# Reading a Nanobody Interface: Worked Problems on a Bacteroidales Protein

The target is UPF0102 protein B5F78_12015 from Bacteroidales; the sequence used here may be only one domain of it. The binder is a nanobody, a single antibody domain that reaches its target mainly through three loops, CDR1, CDR2 and CDR3.

Target sequence: MAEHNDLGKEGEDEAVRYLTEKGYCILHRNWRRGRNELDIIATKDGQLVFVEVKTRRNETYGHAEDAVNDRKIRTLVSLADSYIKKFELDLPARFDVITVIGEKPPFHIEHIENAFLPPIW

Starting nanobody: QVQLVESGGGLVRPGGSLRLSCAASGSISRLLYMGWYRQAPGKQRELVARIAFTGYTDYADSVKGRFTISRDNAKNAVYLQMNSLKPEDTAVYYCNAQSKKNLNQQYWGQGTQVTVSS

Folding the sequences together gives this model.
């Protein structure tokens, strides 16, 4: 039985293929702590890269909805810190967002490097 | 310090198989990746396969489906099972390891020759 509504899983698989083709080395997918997860964790150019993957059926909504809200940012930064400590990594880190657009191949990929930093208040 | 010792290279006919081994010693808990690169005469050294400390594997497109990287934690070793070998796979194969602390800190074995010929 096909899960034709599992766009998120197909999108993550496509994001991994894209990253691998661009020379990223994958460390983990779907790393969880509690109910939250880091979608993709990789390395590139001496950096540890945490990638949040978003999926969309089409481009109707535009780029504004690809943003990660402040609460999500704080959650992802906390998870990334936990990951770094757990595995004793000593690499500079960055956060990227990949948006995968389409219902089936070929997908369109939008990759925003250094998409966010923790808010400063 | 990490030392890498390779074995298992040799001469094989097209369609044959070989298994490369790489034993690691030293500060192996500091390794992010272990893997295999190869270099044919007149060509650049290229990634063949690597395995992260997490178990995730990555392969060059030219070897997917034919080569399998694996590790044995008890022996601190990684293996490259090479099936359906082609003349284009002829190269010196190098074991490689990369540090969790600095991706520019790499360790290399001496290399083992693989020759695929009729």
């Amino acid at each position: 039985m096909a899960e034709h509504n599992d766009l998120g899983k197909e999108g993550e698989d496509e994001a991994v293929r894209y990253l691998t083709e661009k020379g990223y080395c994958i460390l983990h997918r779907n790393w969880r702590r509690g109910r939250n997860e880091l979608d993709i964790i990789a390395t590139k150019d001496g950096q540890l890269v945490f990638v949040e993957v978003k999926t969309r059926r089409n481009e109707t909504y535009g780029h504004a909805e690809d943003a990660v809200n402040d609460r999500k940012i704080r959650t992802l930064v906390s998870l990334a810190d936990s990951y770094i400590k757990k595995f004793e990594l000593d690499l500079p880190a960055r956060f990227d967002v990949i948006t995968v657009i389409g219902e089936k191949p070929p997908f369109h990929i939008e990759h925003i490097e250094n998409a966010f930093l923790p808010p400063i208040w | 310090q990490v030392q890498l010792v390779e074995s298992g290279g040799g001469l094989v006919r097209p369609g044959g198989s070989l298994r490369l081994s790489c034993a690691a010693s030293g500060s192996i808990s500091r390794l992010l990746y272990m893997g295999w690169y190869r270099q044919a005469p007149g060509k650049q050294r290229e990634l063949v396969a690597r395995i992260a400390f997490t178990g995730y594997t990555d392969y060059a497109d030219s070897v997917k489906g034919r080569f399998t990287i694996s590790r044995d934690n008890a022996k601190n070793a990684v293996y490259l099972q090479m099936n359906s070998l082609k003349p284009e796979d002829t190269a010196v194969y190098y074991c490689n390891a990369q540090s969790k602390k600095n991706l520019n800190q790499q360790y290399w074995g001496q290399g083992t020759q693989v020759t695929v010929s009729s």

The site on the target centers on a strand, Cys25 to His28, with Thr43 on a strand beside it. Around them lie the loop residues Gly23, Tyr24, Gly46 and Glu88 to Pro92, and the helix residues Thr20, Tyr83 and Phe87. Much of this surface is greasy, but it also offers exposed backbone and the acidic side chains of Glu88 and Asp90.

Structures and outcomes alike are computed, not measured. Each mutant is built from the best design so far and compared with it. Residues are numbered sequentially along each chain. Try to answer each problem before reading its solution.

## 1. Phenylalanine 53 to alanine

Problem: Phe53 sits in the binder's CDR2. What happens when its aromatic ring is cut back to a single methyl group?

Solution: This substitution is predicted to weaken binding, so the starting design stays the best design so far. Phe53 packs against the target's Phe87 and Leu89. The model finds no reliable placement for the mutant, so its new contacts are unknown. A likely reason is that alanine is too small to cover those two greasy residues.

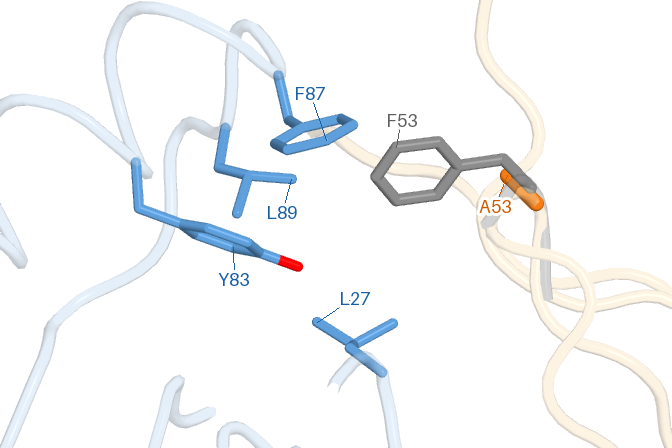
Close-up of phenylalanine 53 to alanine, with the old side chain gray, the new one orange and the target's Leu27, Tyr83, Phe87 and Leu89 blue. These views use one predicted model apiece and draw its polar contacts as dashes; some don't hold up in repeat predictions, and the text doesn't count them.

## 2. Tyrosine 56 to tryptophan, aspartate 58 to glycine

Problem: Both residues are in CDR2. Does a larger aromatic at 56, paired with a bare glycine at 58, help?

Solution: Predicted binding is weaker, and the pair is dropped. Tyr56 packs on the target's Ile26, Leu27 and Arg29, while Asp58 makes only slight contact with the target's Thr20 and Tyr24. The mutant's own pose is uncertain. Tryptophan's extra bulk may be hard to fit, but the two substitutions cannot be separated.

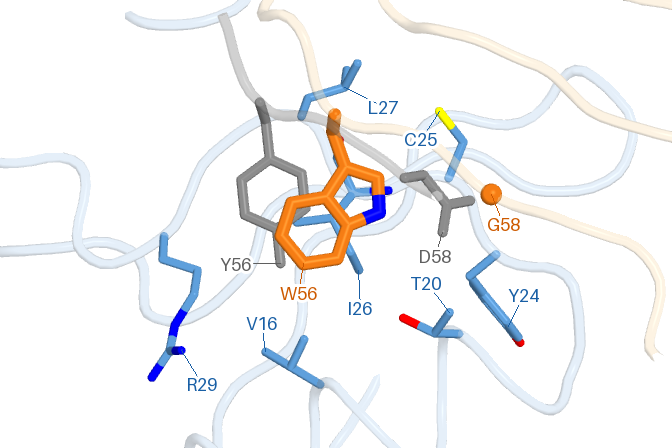
Close-up of tyrosine 56 to tryptophan and aspartate 58 to glycine, with the target's Thr20, Tyr24, Ile26, Leu27 and Arg29 among the residues drawn.

## 3. Tyrosine 56 to arginine, leucine 103 to arginine

Problem: This mutant puts a positive charge in CDR2 and another in CDR3. Does the site accept them?

Solution: The pair is predicted to weaken binding greatly, and the starting design is kept. Tyr56 lies over the target's Ile26, Leu27 and Arg29; Leu103 packs on the target's Thr43, Gly46 and Leu91. No trustworthy pose shows where the arginines go. At 56, a plausible cause is repulsion between the new arginine and the target's Arg29, though either substitution could carry the loss.

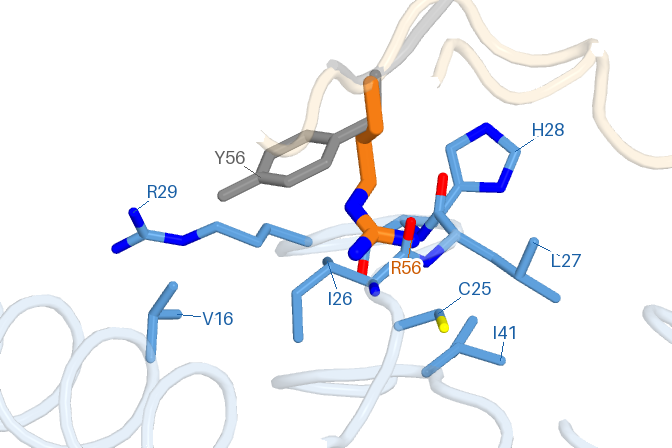
Close-up of tyrosine 56 to arginine, laid onto the earlier design's pose, with the target's Ile26, Leu27, His28 and Arg29 among the residues drawn.

## 4. Tyrosine 33 to arginine, threonine 54 to phenylalanine

Problem: Tyr33 is in CDR1 and Thr54 in CDR2. What follows from a charge at the first and an aromatic ring at the second?

Solution: Predicted binding is much weaker, and neither change is carried forward. Tyr33 packs on the target's Cys25 and Leu27 and hydrogen-bonds to its Thr43. Thr54 packs on the target's Leu27 and His28, and its side chain hydrogen-bonds to the backbone of Leu27. The replacement contacts cannot be read with confidence. A charged arginine probably suits the greasy surroundings of position 33 poorly, but the shares of the two substitutions remain unknown.

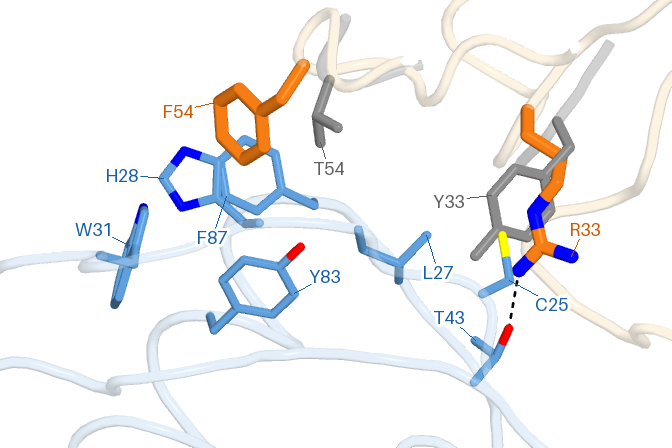
Close-up of threonine 54 to phenylalanine and tyrosine 33 to arginine, with the target's Cys25, Leu27, His28, Thr43 and Phe87 among the residues drawn.

## 5. Arginine 50 to valine, lysine 100 to methionine

Problem: Here two positive charges, one in CDR2 and one in CDR3, give way to uncharged, greasy side chains. Is the charge needed?

Solution: The double mutant is predicted to weaken binding, leaving the starting design in place. Arg50 packs on the target's Cys25. Lys100 packs on the target's Leu89, its side chain hydrogen-bonds to the backbone of Phe87, and its own backbone pairs with that of Asp90. The mutant's pose is unclear. Methionine cannot replace the lysine side chain's hydrogen bond, which may contribute, but valine 50 may matter too.

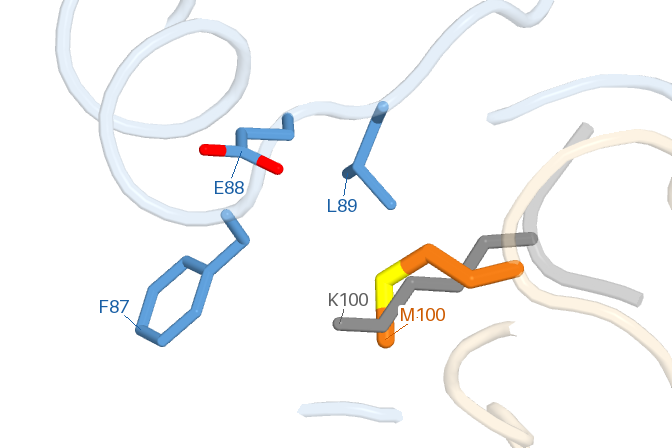
Close-up of lysine 100 to methionine, with the target's Phe87, Glu88 and Leu89 drawn.

## 6. Leucine 103 to asparagine, asparagine 104 to glycine

Problem: Near the tip of CDR3, a greasy side chain becomes polar and its neighbor becomes glycine. What does the loop gain or lose?

Solution: This pair is predicted to strengthen binding and becomes the best design so far. Leu103 had packed on the target's Thr43, Gly46 and Leu91; Asn103 only grazes Gly46, Asp90, Leu91 and Pro92. Residue 104, previously without steady contact, now lightly meets Gly46 and Leu91. Elsewhere, Leu32 gains packing on the target's Leu91 and Arg50 gains a side-chain hydrogen bond to the backbone of Tyr24, while Lys100 loses its bond to the backbone of Phe87. The gains elsewhere may outweigh the lost packing, but the pair must share the credit.

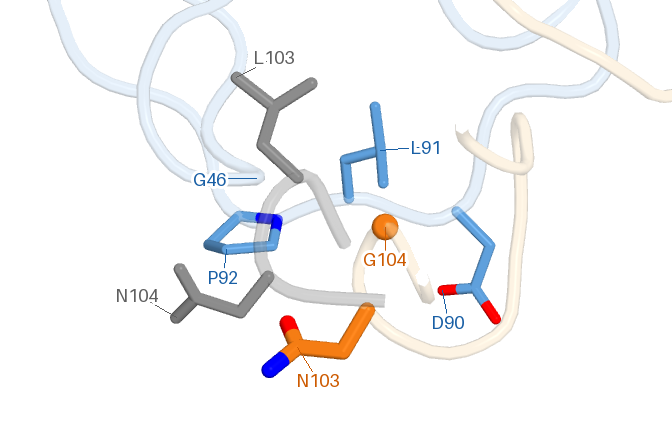
Close-up of leucine 103 to asparagine and asparagine 104 to glycine, the old binder laid onto the new pose, with the target's Gly46, Asp90, Leu91 and Pro92 drawn.

## 7. Leucine 32 to phenylalanine

Problem: Leu32 is in CDR1. Can a bulkier, aromatic side chain take its place?

Solution: Predicted binding is far weaker, and leucine stays. Leu32 packs among the target's Leu27, Thr43 and Leu91, and the model offers no dependable pose for phenylalanine there. Both side chains are greasy, so size or shape is the likelier problem: the ring may not fit the space leucine fills.

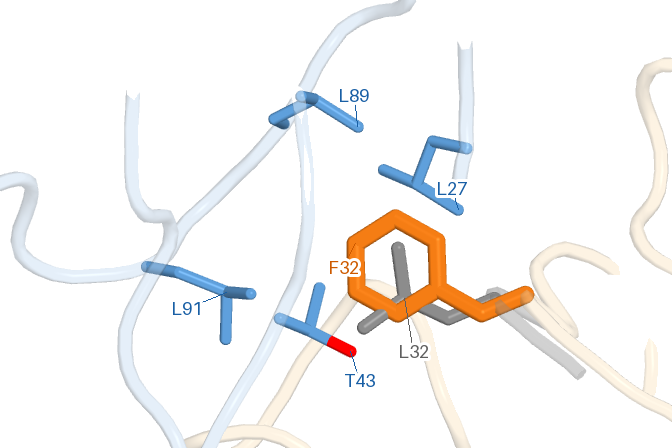
Close-up of leucine 32 to phenylalanine, with the target's Leu27, Thr43, Leu89 and Leu91 drawn.

## 8. Arginine 50 to tryptophan, asparagine 102 to aspartate

Problem: CDR2 swaps a charged side chain for a large aromatic one, while CDR3 gains a negative charge. How does the pair fare?

Solution: It is predicted to weaken binding severely, and the best design so far is unchanged. Arg50 packs on the target's Cys25 and hydrogen-bonds through its side chain to the backbone of Tyr24. Asn102 has only a passing contact with the target's Asp90. The new arrangement is not resolved. Tryptophan cannot keep arginine's charge, and the lost hydrogen bond may be costly, but this mutant alone does not isolate it.

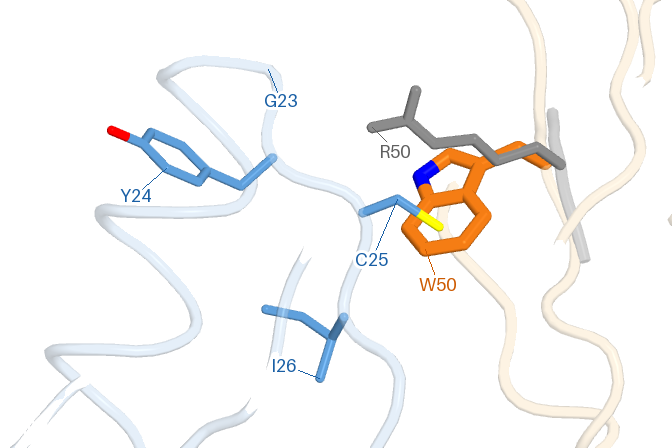
Close-up of arginine 50 to tryptophan, laid onto the earlier design's pose, with the target's Gly23, Tyr24, Cys25 and Ile26 drawn.

## 9. Phenylalanine 53 to tryptophan, threonine 54 to phenylalanine

Problem: Two neighbors in CDR2 both become larger aromatics. Does more ring surface mean more binding?

Solution: No; predicted binding drops sharply, and both residues revert. Phe53 packs on the target's Leu27 and Phe87, while Thr54 packs on Leu27 and His28 and bonds to the backbone of Leu27. The mutant lacks a pose worth interpreting. The added bulk may crowd this part of the site, with no way to divide the blame.

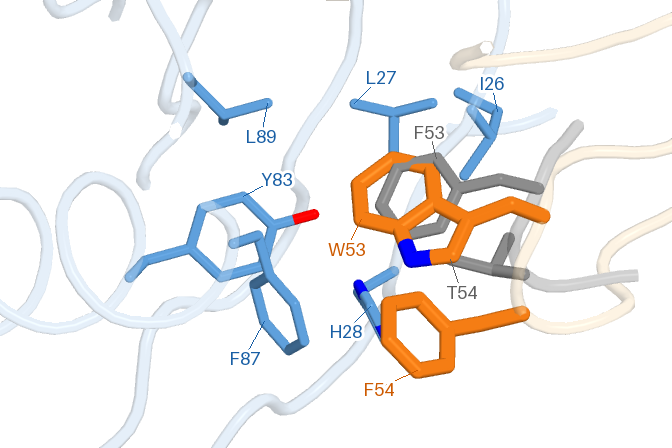
Close-up of phenylalanine 53 to tryptophan and threonine 54 to phenylalanine, with the target's Leu27, His28, Tyr83, Phe87 and Leu89 among the residues drawn.

## 10. Threonine 54 to phenylalanine, tyrosine 56 to serine

Problem: In CDR2, one side chain grows and another shrinks. Can the two offset each other?

Solution: The mutant is predicted to weaken binding by a large margin, so it is set aside. Thr54 touches the target's Leu27 and His28 and bonds to the backbone of Leu27; Tyr56 covers the target's Ile26, Leu27 and Arg29. Where the new side chains settle is uncertain. Phenylalanine may be too bulky at 54, and small, polar serine may cover too little at 56.

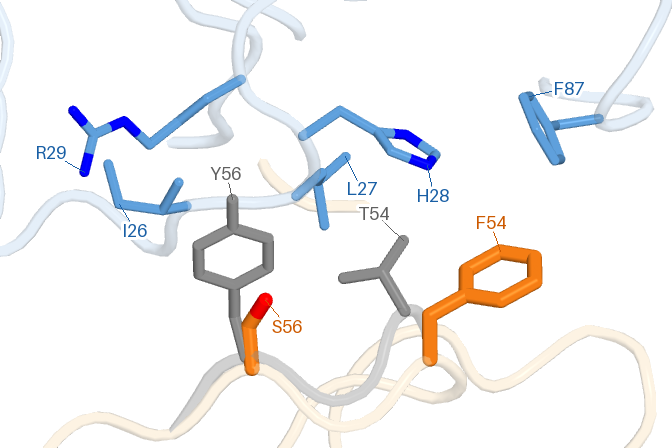
Close-up of threonine 54 to phenylalanine and tyrosine 56 to serine, laid onto the earlier design's pose, with the target's Ile26, Leu27, His28, Arg29 and Phe87 drawn.

## 11. Asparagine 102 to aspartate

Problem: This CDR3 substitution adds a negative charge near the target's acidic Asp90. Does it matter on its own?

Solution: Predicted binding is about the same, and asparagine is retained. Either residue makes only faint contact with Asp90, which may be why the charge has little effect. Tyr56 loses its packing on the target's Arg29. Since this change alone is nearly neutral, most of the loss in mutant 8 probably comes from tryptophan 50.

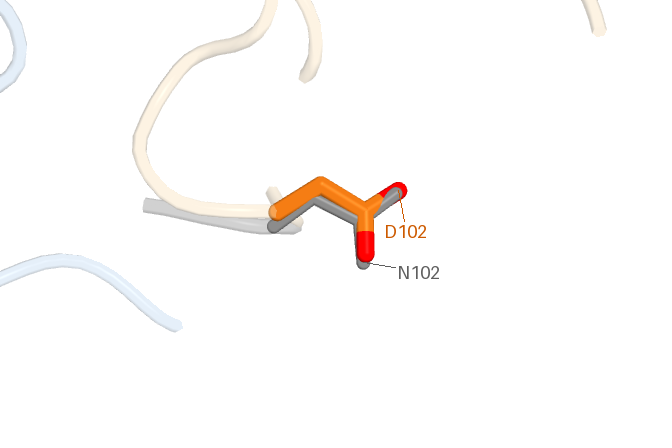
Close-up of asparagine 102 to aspartate, with no target residue close enough to be drawn.

## 12. Arginine 50 to phenylalanine, aspartate 58 to phenylalanine

Problem: Two charged CDR2 residues become aromatic. Can greasy packing replace their charge?

Solution: The pair is predicted to weaken binding and is not kept. Phe50 still packs on the target's Cys25 but loses arginine's hydrogen bond to the backbone of Tyr24. Position 58 packs on the target's Thr20 before and after. Tyr33 gains packing on the target's Thr43, and the backbones of Asn103 and the target's Asp90 form a hydrogen bond. Losing the Arg50 bond may outweigh these gains, though aspartate 58 changed as well.

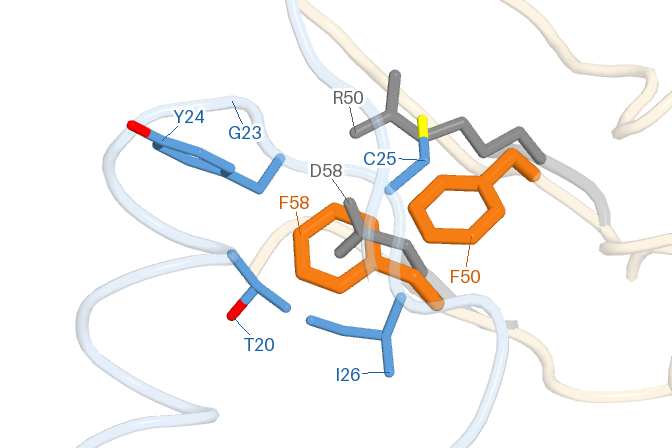
Close-up of arginine 50 to phenylalanine and aspartate 58 to phenylalanine, with the target's Thr20, Gly23, Tyr24, Cys25 and Ile26 drawn.

## 13. Lysine 100 to arginine

Problem: The CDR3 charge is kept, but on a larger side chain. Are the two interchangeable?

Solution: Predicted binding is weaker, so lysine remains. Arg100 keeps the packing on the target's Leu89 and the backbone pairing with Asp90, and even adds a side-chain hydrogen bond to the backbone of Phe87. Meanwhile, neighboring Lys101 loses its packing on Asp90. The contacts do not clearly account for the result.

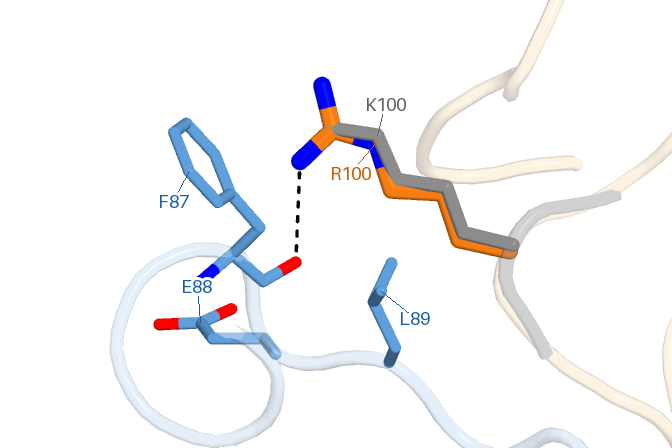
Close-up of lysine 100 to arginine, with the target's Phe87, Glu88 and Leu89 drawn.

## 14. Tyrosine 33 to methionine, threonine 54 to leucine

Problem: CDR1 and CDR2 each receive a flexible, greasy side chain. What changes?

Solution: Predicted binding is essentially unchanged, and the existing design stands. Met33 packs on the target's Cys25, as tyrosine did. Leu54 gives up the bond to the backbone of Leu27 and packs on the target's His28 and Phe87. Phe53 gains the target's Tyr83 but loses Leu27. These exchanges may roughly cancel.

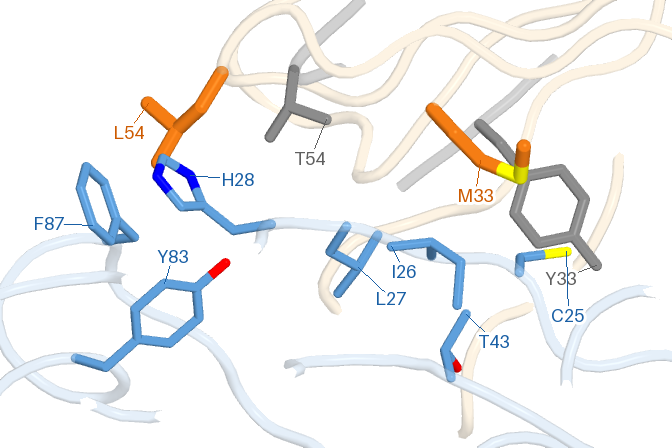
Close-up of threonine 54 to leucine and tyrosine 33 to methionine, with the target's Cys25, Leu27, His28, Thr43, Tyr83 and Phe87 among the residues drawn.

## 15. Leucine 31 to phenylalanine, lysine 100 to arginine

Problem: Arginine 100 returns, now with a larger residue at CDR1 position 31. Does the partner alter the picture?

Solution: The combination is predicted to weaken binding, so neither substitution is adopted. Residue 31 has no steady contact with the target in either form. Arg100 again adds the bond to the backbone of Phe87 while keeping its contacts with Leu89 and Asp90. As before, the contacts leave the loss unexplained.

## 16. Tyrosine 56 to methionine, asparagine 103 to tyrosine

Problem: An aromatic ring leaves CDR2 and another appears in CDR3. Is anything gained?

Solution: Predicted binding barely moves, and the best design so far is kept. Met56 packs only on the target's Ile26, losing Leu27 and Arg29. Tyr103 packs on the target's Pro92, and Tyr33 gains Thr43. The new packing may compensate for what is lost at 56.

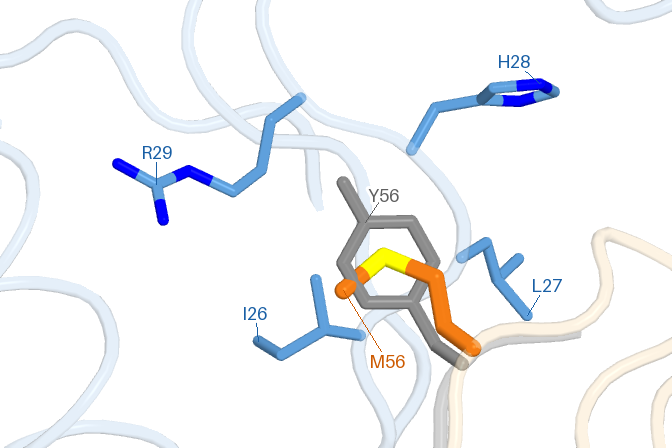
Close-up of tyrosine 56 to methionine, with the target's Ile26, Leu27, His28 and Arg29 drawn.

## 17. Lysine 100 to arginine, asparagine 103 to serine

Problem: Two CDR3 positions change, each to a residue of similar character. Is the loop indifferent?

Solution: Predicted binding is weaker, and the pair is discarded. Arg100 gains the bond to the backbone of Phe87, but Lys101 loses Asp90. Ser103, smaller than asparagine, still brushes the target's Gly46, Asp90 and Leu91 but no longer reaches Pro92. Tyr33 gains Thr43. Arginine 100 also does worse alone, so it may account for much of this loss; serine's share is unclear.

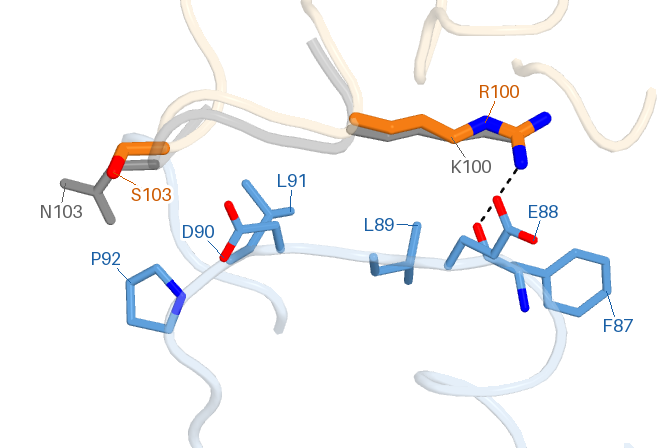
Close-up of lysine 100 to arginine and asparagine 103 to serine, with the target's Phe87, Glu88, Leu89, Asp90, Leu91 and Pro92 drawn.

## 18. Alanine 52 to proline, tyrosine 56 to valine

Problem: CDR2 takes on a rigid proline and trades a large aromatic for a small greasy residue. What is the net effect?

Solution: The pair is predicted to strengthen binding and becomes the best design so far. Ala52 only skims the target's Cys25, Ile26 and Leu27, whereas Pro52 packs firmly on Cys25 and Leu27. Val56 keeps just light contact with Ile26 and Leu27, and Tyr33 gains Thr43. Proline's larger greasy surface may repay what tyrosine gave up, but the two substitutions were not tested apart.

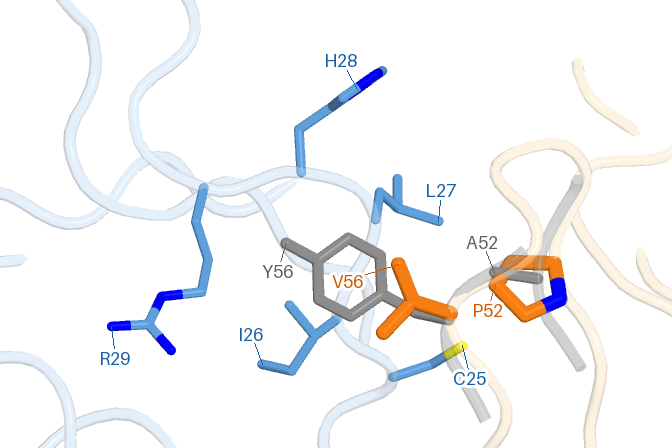
Close-up of tyrosine 56 to valine and alanine 52 to proline, with the target's Cys25, Ile26, Leu27, His28 and Arg29 drawn.

## 19. Tyrosine 33 to leucine

Problem: In CDR1, an aromatic residue with a hydroxyl becomes a smaller, purely greasy one. Is the tyrosine needed?

Solution: Predicted binding is stronger, and leucine 33 joins the best design so far. Leu33 keeps the packing on the target's Cys25 but gives up Thr43. Lys100 regains its side-chain hydrogen bond to the backbone of Phe87. A compact greasy side chain may simply suit Cys25 better.

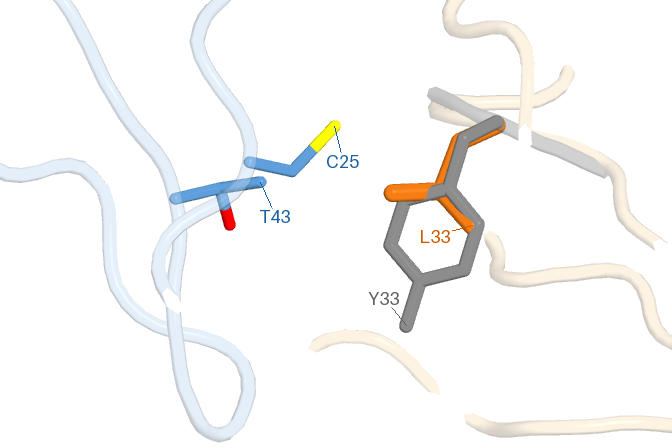
Close-up of tyrosine 33 to leucine, with the target's Cys25 and Thr43 drawn.

## The final design

The last mutant is the overall best, with predicted binding much stronger than the starting design's. It carries leucine 33, proline 52, valine 56, asparagine 103 and glycine 104.

Final nanobody: QVQLVESGGGLVRPGGSLRLSCAASGSISRLLLMGWYRQAPGKQRELVARIPFTGVTDYADSVKGRFTISRDNAKNAVYLQMNSLKPEDTAVYYCNAQSKKNNGQQYWGQGTQVTVSS

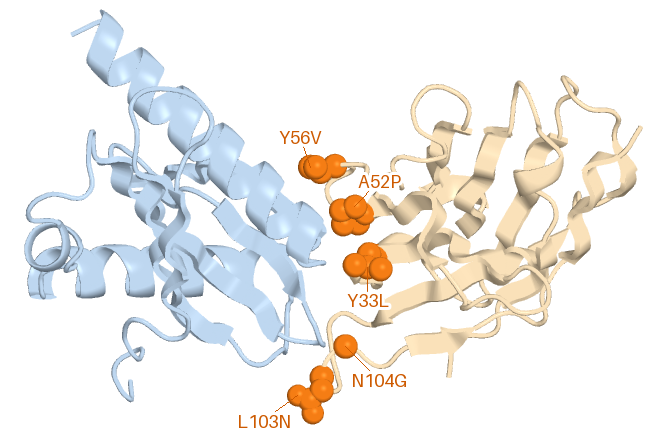
The whole final complex, with the target pale blue, the binder pale orange and the side chains that differ from the start shown as orange spheres.

## What this target wants from a binder

The predictions favor compact, greasy side chains over the target's central strand. Leucine suits binder position 32, between the target's Leu27, Thr43 and Leu91, where phenylalanine does badly. Leucine also suits 33, against Cys25; methionine there is tolerated alongside leucine 54, while arginine appears only in a failing pair. Proline 52 and valine 56 succeed together, so their separate worth is open. Position 56 does not seem to need an aromatic ring.

Position 53 favors phenylalanine, which packs on the target's Leu27, Phe87 and Leu89; alanine is worse, and tryptophan fails in a pair. Threonine remains the choice at 54. Phenylalanine there fails in three different pairs, whereas leucine passes in one, which hints at a limit on bulk.

Polar anchors matter at the edges. Arginine 50 packs on Cys25 and bonds to the backbone of Gly23 and Tyr24; valine, tryptophan and phenylalanine all appear in weaker mutants. Lysine 100 bonds to the backbone of Phe87 and packs on Leu89, and even arginine is a poorer substitute, for reasons the contacts do not show. Lysine 101 packs on the acidic Asp90. Asparagine 103, with glycine 104, is favored at the loop's tip, where it packs on Pro92 in the final design.

What to avoid, then, is extra bulk at 32 and probably 54, charge over the greasy strand, and the loss of arginine 50 or lysine 100. These are lessons about predicted binding; whether any of these designs truly binds is unknown.